A nanobody on a DUF1499 domain: how single side chains shape a predicted interface

The target is a DUF1499 domain-containing protein from a Nitrospirales bacterium, and the binder is a nanobody of 120 residues. Residues are numbered sequentially along each chain as shown, not by an antibody scheme.

Target: MKAKTSFHDALPPCPDRPNCVSSQATDSSHFIEPIQFPGSPADAWAVLKFALQSLPRTRVIEESGWYLRAEVKSRVFGFIDDVEFLLDVQKGVIHVRSASRIGYGDLGVNRNRIEHVRKMFR

Starting nanobody: QVQLQESGGGLVQAGGSLRLSCAASGSTSGIILRGWYRQAPGKQRELVAAILSSGHTIYANSVKGRFTISRDNAANTVYLQMNSLKPEDTAVYYCNVAVLISEPDLKNYWGQGTQVTVSS

Predicted complex (target, then binder):
């Protein structure tokens, strides 16, 4: 059963800070490639959810249709990053966004997180 | 509903091998992913390996080259062959399946776990 009023067409834009990456960003500093996947969208979604369960200190907080949002807590200071995924069935990719809620920089953590997840699709 | 029964755990010396099995029963026709997780005392549960109905396999970096996931579709069973076992592999191993309910909706089922203990 699909929720007809909870529909995600796009991921939120990155704020003007170097602690966010998005596959839908138009500027090079925030841009990261969407995740390519072999096979069907359903298989890719299963791989994504399986891979997310392997990420430390990660809790899925929203899931609706082809959209998923998780919170990731840093080990040392308890900072929270939001990680979001949106599968585009027509283009056959998973759009991604990983962003820190507070602070200015992230030491590349958000980009590295997305690249770690991408490896599960190879 | 899907029910999962793990077996094959036990005590083994470092360098040894074990083979875990997970038999699925119930409404199994929609299973698209079968996998294994493990949890050591005081640690978070971590991914070990998974296999999709398409045959695609996934492994944690810590077990690549030592562990092999496989399946027997006729028996509705997934296996984890664990070779070159190390004390660090000691954990409760959990079977997991993902069932496709209605695209994109998936439901996960978990086994009760089987203990693997690797002595030095």
């Amino acid at each position: 059963m699909k929720a007809k009023t909870s529909f995600h067409d796009a991921l939120p834009p990155c704020p003007d800070r170097p602690n966010c990456v998005s596959s839908q960003a138009t500027d090079s500093s925030h841009f990261i490639e969407p995740i390519q996947f072999p096979g069907s969208p359903a298989d890719a979604w299963a791989v994504l959810k399986f891979a997310l369960q392997s990420l430390p200190r990660t809790r899925v907080i929203e899931e609706s249709g082809w959209y998923l949002r998780a919170e990731v807590k840093s080990r040392v200071f308890g900072f929270i990053d939001d990680v979001e995924f949106l599968l585009d069935v027509q283009k056959g990719v998973i759009h991604v966004r990983s962003a820190s809620r507070i602070g200015y920089g992230d030491l590349g953590v958000n980009r590295n997180r997305i690249e770690h997840v991408r490896k599960m699709f190879r | 509903q899907v029910q999962l029964q793990e077996s094959g755990g036990g005590l083994v010396q470092a360098g040894g091998s074990l083979r875990l099995s997970c038999a699925a029963s119930g409404s199994t026709s929609g299973i698209i992913l079968r996998g294994w997780y493990r949890q050591a005392p005081g640690k978070q549960r971590e991914l070990v390996a998974a296999i999709l109905s398409s045959g695609h396999t996934i492994y944690a970096n810590s077990v690549k080259g030592r562990f092999t996931i496989s399946r027997d579709n006729a028996a509705n069973t997934v296996y984890l062959q664990m070779n070159s076992l190390k004390p660090e592999d000691t954990a409760v191993y959990y079977c997991n399946v993902a069932v496709l309910i209605s695209e994109p909706d998936l439901k996960n089922y978990w086994g009760q776990g089987t203990q693997v203990t690797v002595s030095s």

The nanobody sits on a largely hydrophobic helical stretch of the target, from Ala42 to Ser54, and on the loops and C-terminal residues beside it. From CDR1, Ile32 rests against target Ala42 and Ala46, and Leu33 against Ala46 and Phe50. In the framework, Tyr37 touches target Phe50 and Gln53 and hydrogen-bonds to both, while Leu47 also meets Phe50. CDR2 places Leu52 and Ile58 on target Val47, with His56 near Arg122. CDR3 sets Leu106 on target Trp45 and Ala46, and Pro104 between Gly65 and Trp66.

Both the structures and the verdicts on binding below are computed, the latter from scores of the modelled interfaces; nothing here has been measured. Each step is compared with the reference, the best design so far.

1. The first step combines two mutations, arginine in place of His56 in CDR2 and threonine in place of Asp105 in CDR3. The pair is predicted to be beneficial and becomes the reference. His56 touches only target Arg122. Arg56 instead lies against Pro38 and Phe121, and its side chain hydrogen-bonds to the backbone of Met120, Phe121 and Arg122. A longer side chain rich in hydrogen-bond donors probably suits this edge. Residue 105 has no steady target contact before or after, so its share is unknown.

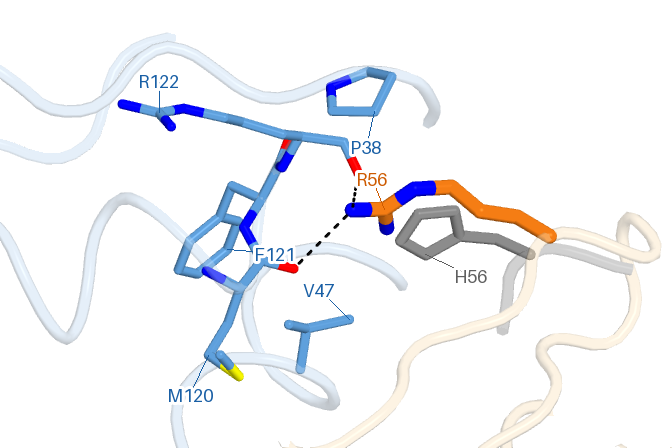
Arginine in place of His56, with the old side chain in gray, the new one in orange and target residues, including Pro38, Met120 and Phe121, in blue. The close-ups each come from a single predicted structure, whose polar contacts are dashed; the text follows the consensus of the predictions, so the two can differ.

2. Next, glycine replaces Arg56 and isoleucine replaces Leu106 in CDR3. This design scores below the reference and is set aside. Gly56 has no side chain, so every contact Arg56 makes with the target is gone. Ile106 still rests on target Trp45 and Ala46, and its backbone gains a hydrogen bond to Lys49. The lost arginine contacts may outweigh that gain, but the two mutations are not tested apart here.

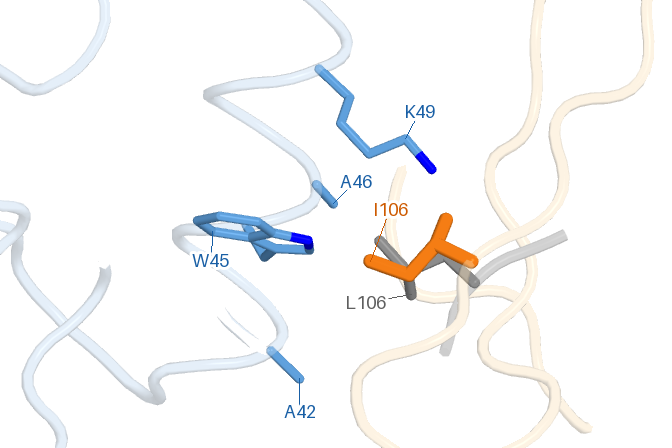
Isoleucine in place of Leu106, near target Trp45, Ala46 and Lys49.

3. This step puts methionine in place of Ile32 in CDR1 and phenylalanine in place of Leu52 in CDR2. The double mutant ranks far lower than the reference, which is kept. In the reference, Ile32 covers target Ala42 and Ala46, and Leu52 touches Val47. With both changed, the model no longer places the nanobody with confidence, so there are no new contacts to read. Both replacements are hydrophobic, so lost greasiness is not the explanation; altered size and shape may be, though either mutation could be responsible.

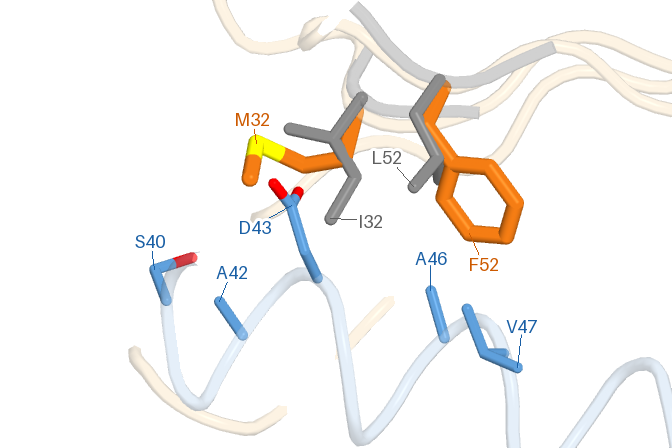
Methionine in place of Ile32 and phenylalanine in place of Leu52, near target Ala42, Ala46 and Val47.

4. Valine in place of Pro104, in CDR3, is predicted to be strongly deleterious, and the reference stands. Pro104 lies against target Gly65 and Trp66, at the loop side of the site. The valine version yields no reliable placement. Valine is also hydrophobic and of similar size, but it lacks proline's ring, which restrains the backbone; a less rigid loop is a plausible cause.

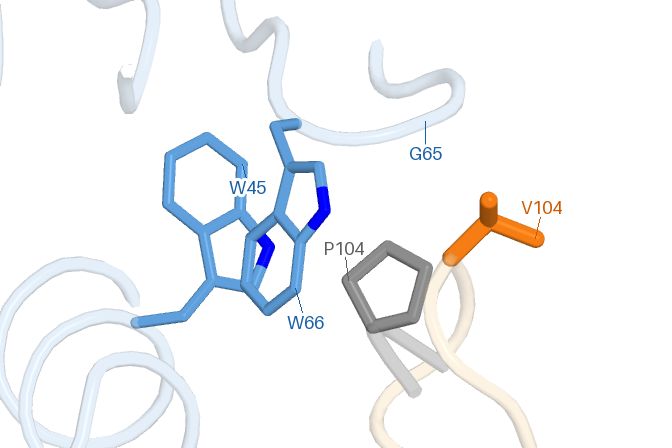
Valine in place of Pro104, near target Gly65 and Trp66.

5. Phenylalanine in place of Leu106 is predicted to bind far more weakly than the reference, which does not change. Leu106 sits on target Trp45 and Ala46. Phenylalanine keeps the hydrophobic character but is bulkier and flat, and the model finds no dependable pose for it. The likeliest reading is that the space here is matched to a smaller side chain.

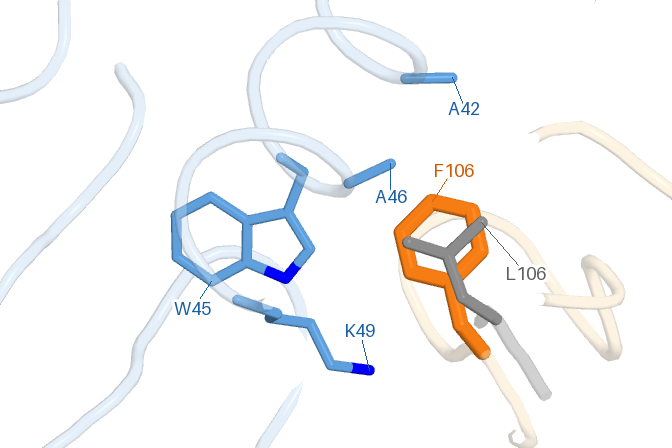
Phenylalanine in place of Leu106, near target Trp45 and Ala46.

6. Here leucine replaces Ile32 and glycine replaces Arg56. Together they rank far worse than the reference, and neither is carried forward. Ile32 covers target Ala42 and Ala46, while Arg56 reaches Pro38 and the backbone of residues 120 to 122. The predicted pose is lost, so the contacts cannot show which change matters more. Glycine at 56 did keep a pose in step 2, alongside a different partner, which leaves Leu32 under suspicion but not convicted.

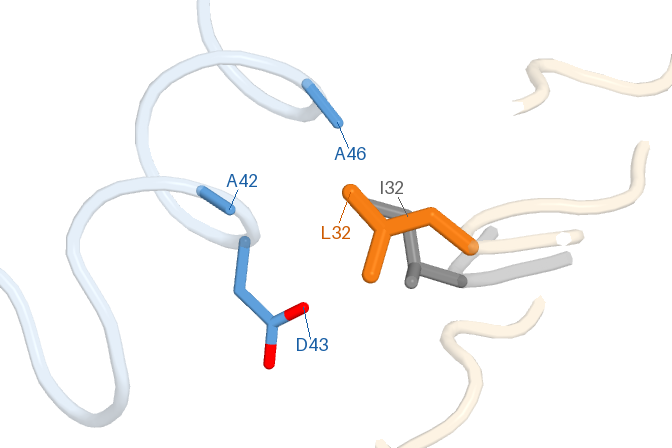
Leucine in place of Ile32, near target Ala42 and Ala46.

7. Tyrosine in place of Arg56 scores far below the reference, so arginine stays. This mutation is tested alone. Arg56 combines contact with target Pro38 and Phe121 with hydrogen bonds to the backbone of Met120, Phe121 and Arg122. Tyrosine could offer a ring and a hydroxyl, but it has fewer hydrogen-bond donors, which may be why no confident placement emerges.

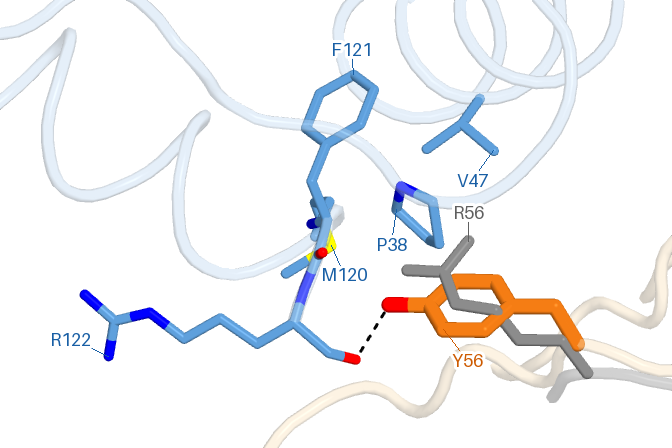
Tyrosine in place of Arg56, near target Pro38, Met120 and Phe121.

8. Two CDR1 mutations come together: phenylalanine in place of Ser29 and methionine in place of Arg34. The pair ranks higher than the reference and replaces it. Neither position has a steady target contact before or after. Elsewhere, the side chain of framework Arg45 gains a hydrogen bond to the backbone of target Gln53, while Arg56 loses its contact with Phe121 and its bond to Arg122. These mixed shifts do not explain the gain; an indirect effect within the nanobody is possible, and the two mutations cannot be separated.

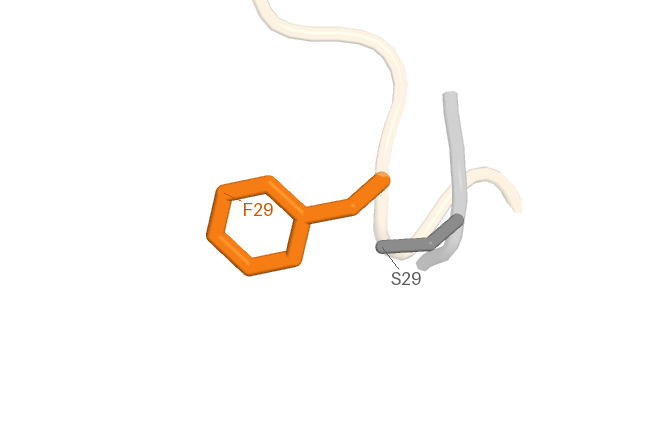
Phenylalanine in place of Ser29, with no target residue close enough to be drawn.

9. Isoleucine in place of Arg56 is predicted to be highly deleterious, and the reference is retained. By now Arg56 rests on target Pro38 and hydrogen-bonds to the backbone of Met120. Isoleucine could still touch the proline, but its side chain cannot form hydrogen bonds. That loss probably contributes to the absence of a trustworthy pose.

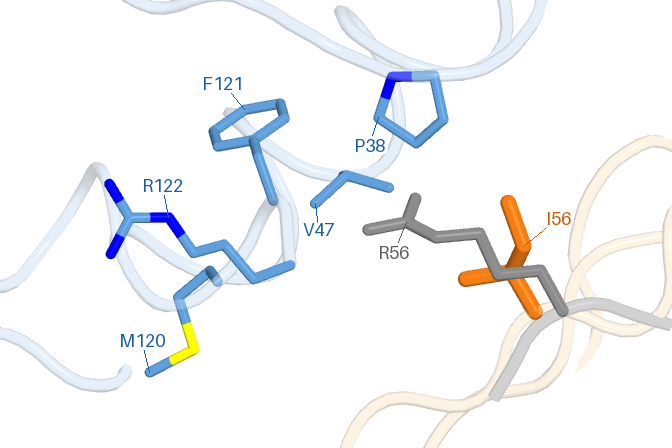
Isoleucine in place of Arg56, near target Pro38 and Met120.

10. Phenylalanine in place of Leu106 returns, now on the reference carrying Phe29 and Met34. Again it ranks far below the reference and is dropped. This time the pose holds: Phe106 touches target Ala42 as well as Trp45 and Ala46, and Pro104 gains contact with Trp45. Arg45 loses its hydrogen bond to the backbone of Gln53. That one loss hardly accounts for so large a drop, and the contacts leave it largely unexplained.

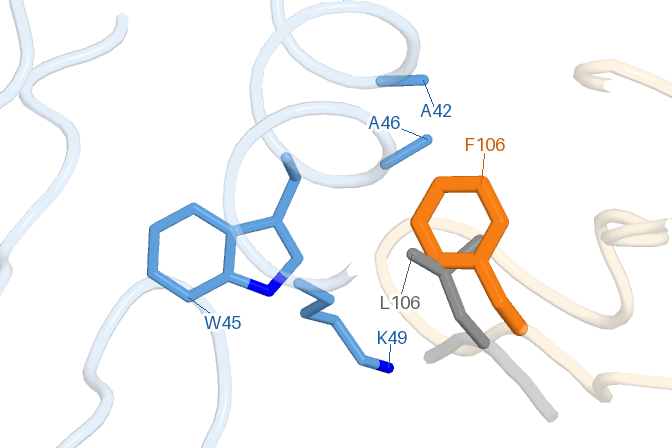
Phenylalanine in place of Leu106 on the later reference, near target Ala42, Trp45 and Ala46.

11. Phenylalanine in place of Ala98, at the start of CDR3, is predicted to bind far more tightly than the reference and becomes the new one. Ala98 has no steady contact with the target. Phe98 lies against target Lys49, Phe50 and Gln53, and nearby Asn108 gains a hydrogen bond to Gln53. A large aromatic side chain presumably covers hydrophobic surface around Phe50 that alanine is too small to reach.

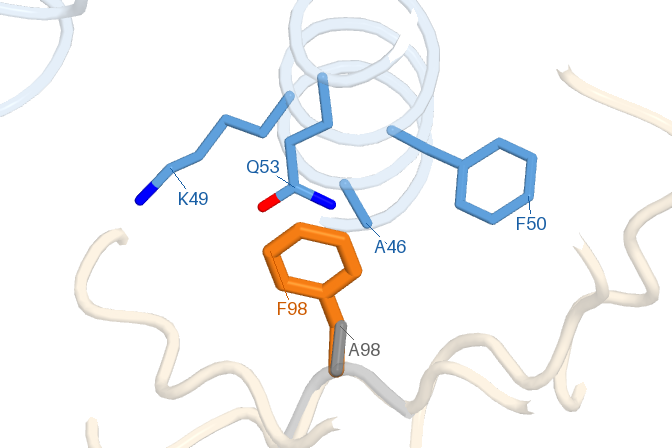
Phenylalanine in place of Ala98, near target Lys49, Phe50 and Gln53.

12. Arginine in place of Leu33 and phenylalanine in place of Pro104 make the next pair. It scores far below the reference, which remains. Leu33 touches target Ala46, Val47 and Phe50; Arg33 meets Phe50 and Met120. Pro104 leaves Gly65 and Trp66, and Phe104 lands on Val109. The nanobody adopts a different pose altogether. A charged side chain fits poorly with a hydrophobic patch, but the blame cannot be divided between the two mutations.

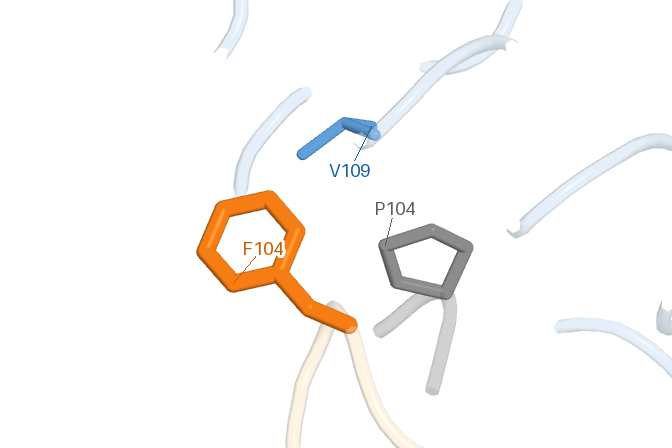
Phenylalanine in place of Pro104, with the old binder laid onto the new pose, near target Val109.

13. Tyrosine in place of Leu33 is far worse than the reference by prediction, and leucine is kept. Leu33 fills in against target Ala46, Val47 and Phe50. Tyrosine is larger and carries a polar hydroxyl, and the model cannot settle on a pose. Size, polarity or both may be at fault.

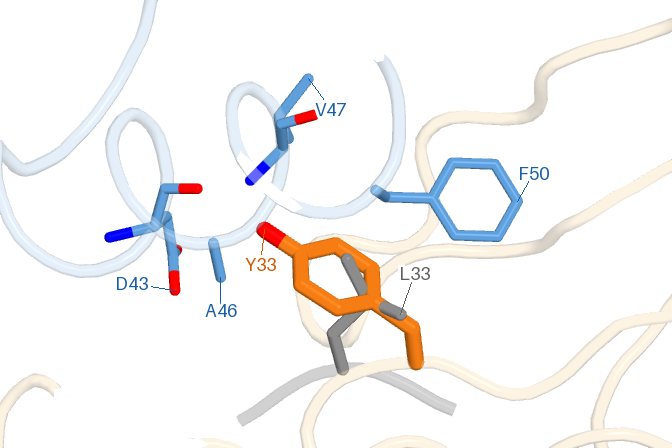
Tyrosine in place of Leu33, near target Ala46, Val47 and Phe50.

14. Glycine replaces both Asn96 and Asn108 in CDR3. The double mutant is predicted to be deleterious, and the reference holds. Asn96 makes only marginal contact with target Phe50 and Gln53, whereas Asn108 hydrogen-bonds to Gln53; both interactions vanish. Tyr37 also loses its hydrogen bond to Gln53, and Phe98 its contact there. Leu106 gains a backbone hydrogen bond to Lys49, and Trp110 now touches Gln53. Lost polar contacts around Gln53 are a reasonable explanation, with no way to rank the two asparagines.

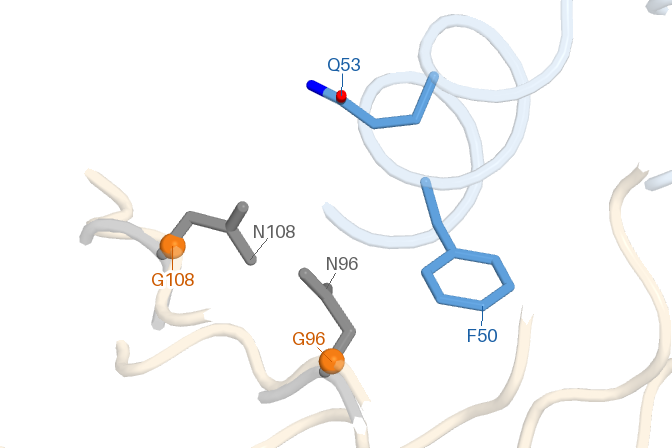
Glycine in place of Asn96 and of Asn108, near target Phe50 and Gln53.

15. Valine in place of Phe98 and serine in place of Leu106 are tried together. They rank far lower than the reference, and neither is adopted. Phe98 covers target Lys49, Phe50 and Gln53, and Leu106 covers Trp45 and Ala46. Valine is smaller, serine is small and polar, and no convincing pose results. Reduced hydrophobic contact is the probable cause, though the pair hides each one's share.

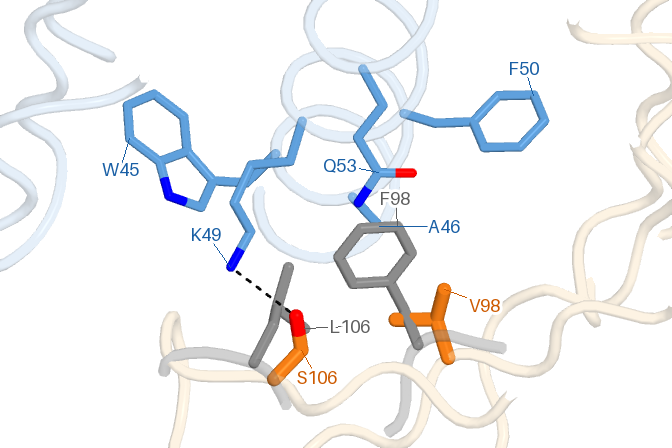
Valine in place of Phe98 and serine in place of Leu106, near target Trp45, Ala46, Lys49 and Phe50.

The overall best is therefore the design from step 11, which carries Arg56, Thr105, Phe29, Met34 and Phe98. It is predicted to bind far more tightly than the starting nanobody, in a confidently modelled pose.

Final nanobody: QVQLQESGGGLVQAGGSLRLSCAASGSTFGIILMGWYRQAPGKQRELVAAILSSGRTIYANSVKGRFTISRDNAANTVYLQMNSLKPEDTAVYYCNVFVLISEPTLKNYWGQGTQVTVSS

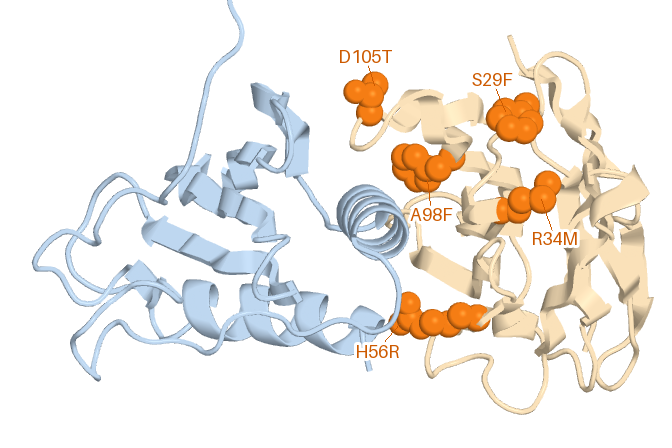
The whole final complex, with the target in pale blue, the binder in pale orange and the side chains that differ from the start as orange spheres.

What this target wants from a binder, as far as the predictions go, is a closely fitted hydrophobic surface with a few polar anchors at its edges. At position 98, the predictions favor a large aromatic side chain over target Lys49, Phe50 and Gln53; alanine does less, and valine fails in a pair. Position 106 favors leucine on Trp45 and Ala46: phenylalanine fails twice on its own, while isoleucine and serine are judged only in pairs. Position 33 favors leucine against Ala46, Val47 and Phe50; tyrosine fails alone, and arginine fails in a pair.

At position 56, a long side chain that can hydrogen-bond to the target's backbone near Met120 is favored. Tyrosine and isoleucine each fail alone there, and glycine loses in both of its pairs. Position 104 favors proline beside Gly65 and Trp66, since even valine is costly. Ile32 and Leu52 are best left alone, though the evidence against their replacements comes only from pairs. Asn108, and perhaps Asn96, seem worth keeping for Gln53. What to avoid is extra bulk where the fit is already close, polar or charged groups on the hydrophobic patch, and the loss of the arginine at the edge. The gain from Phe29 and Met34 is a reminder that residues away from the target may matter too, for reasons the contacts do not reveal.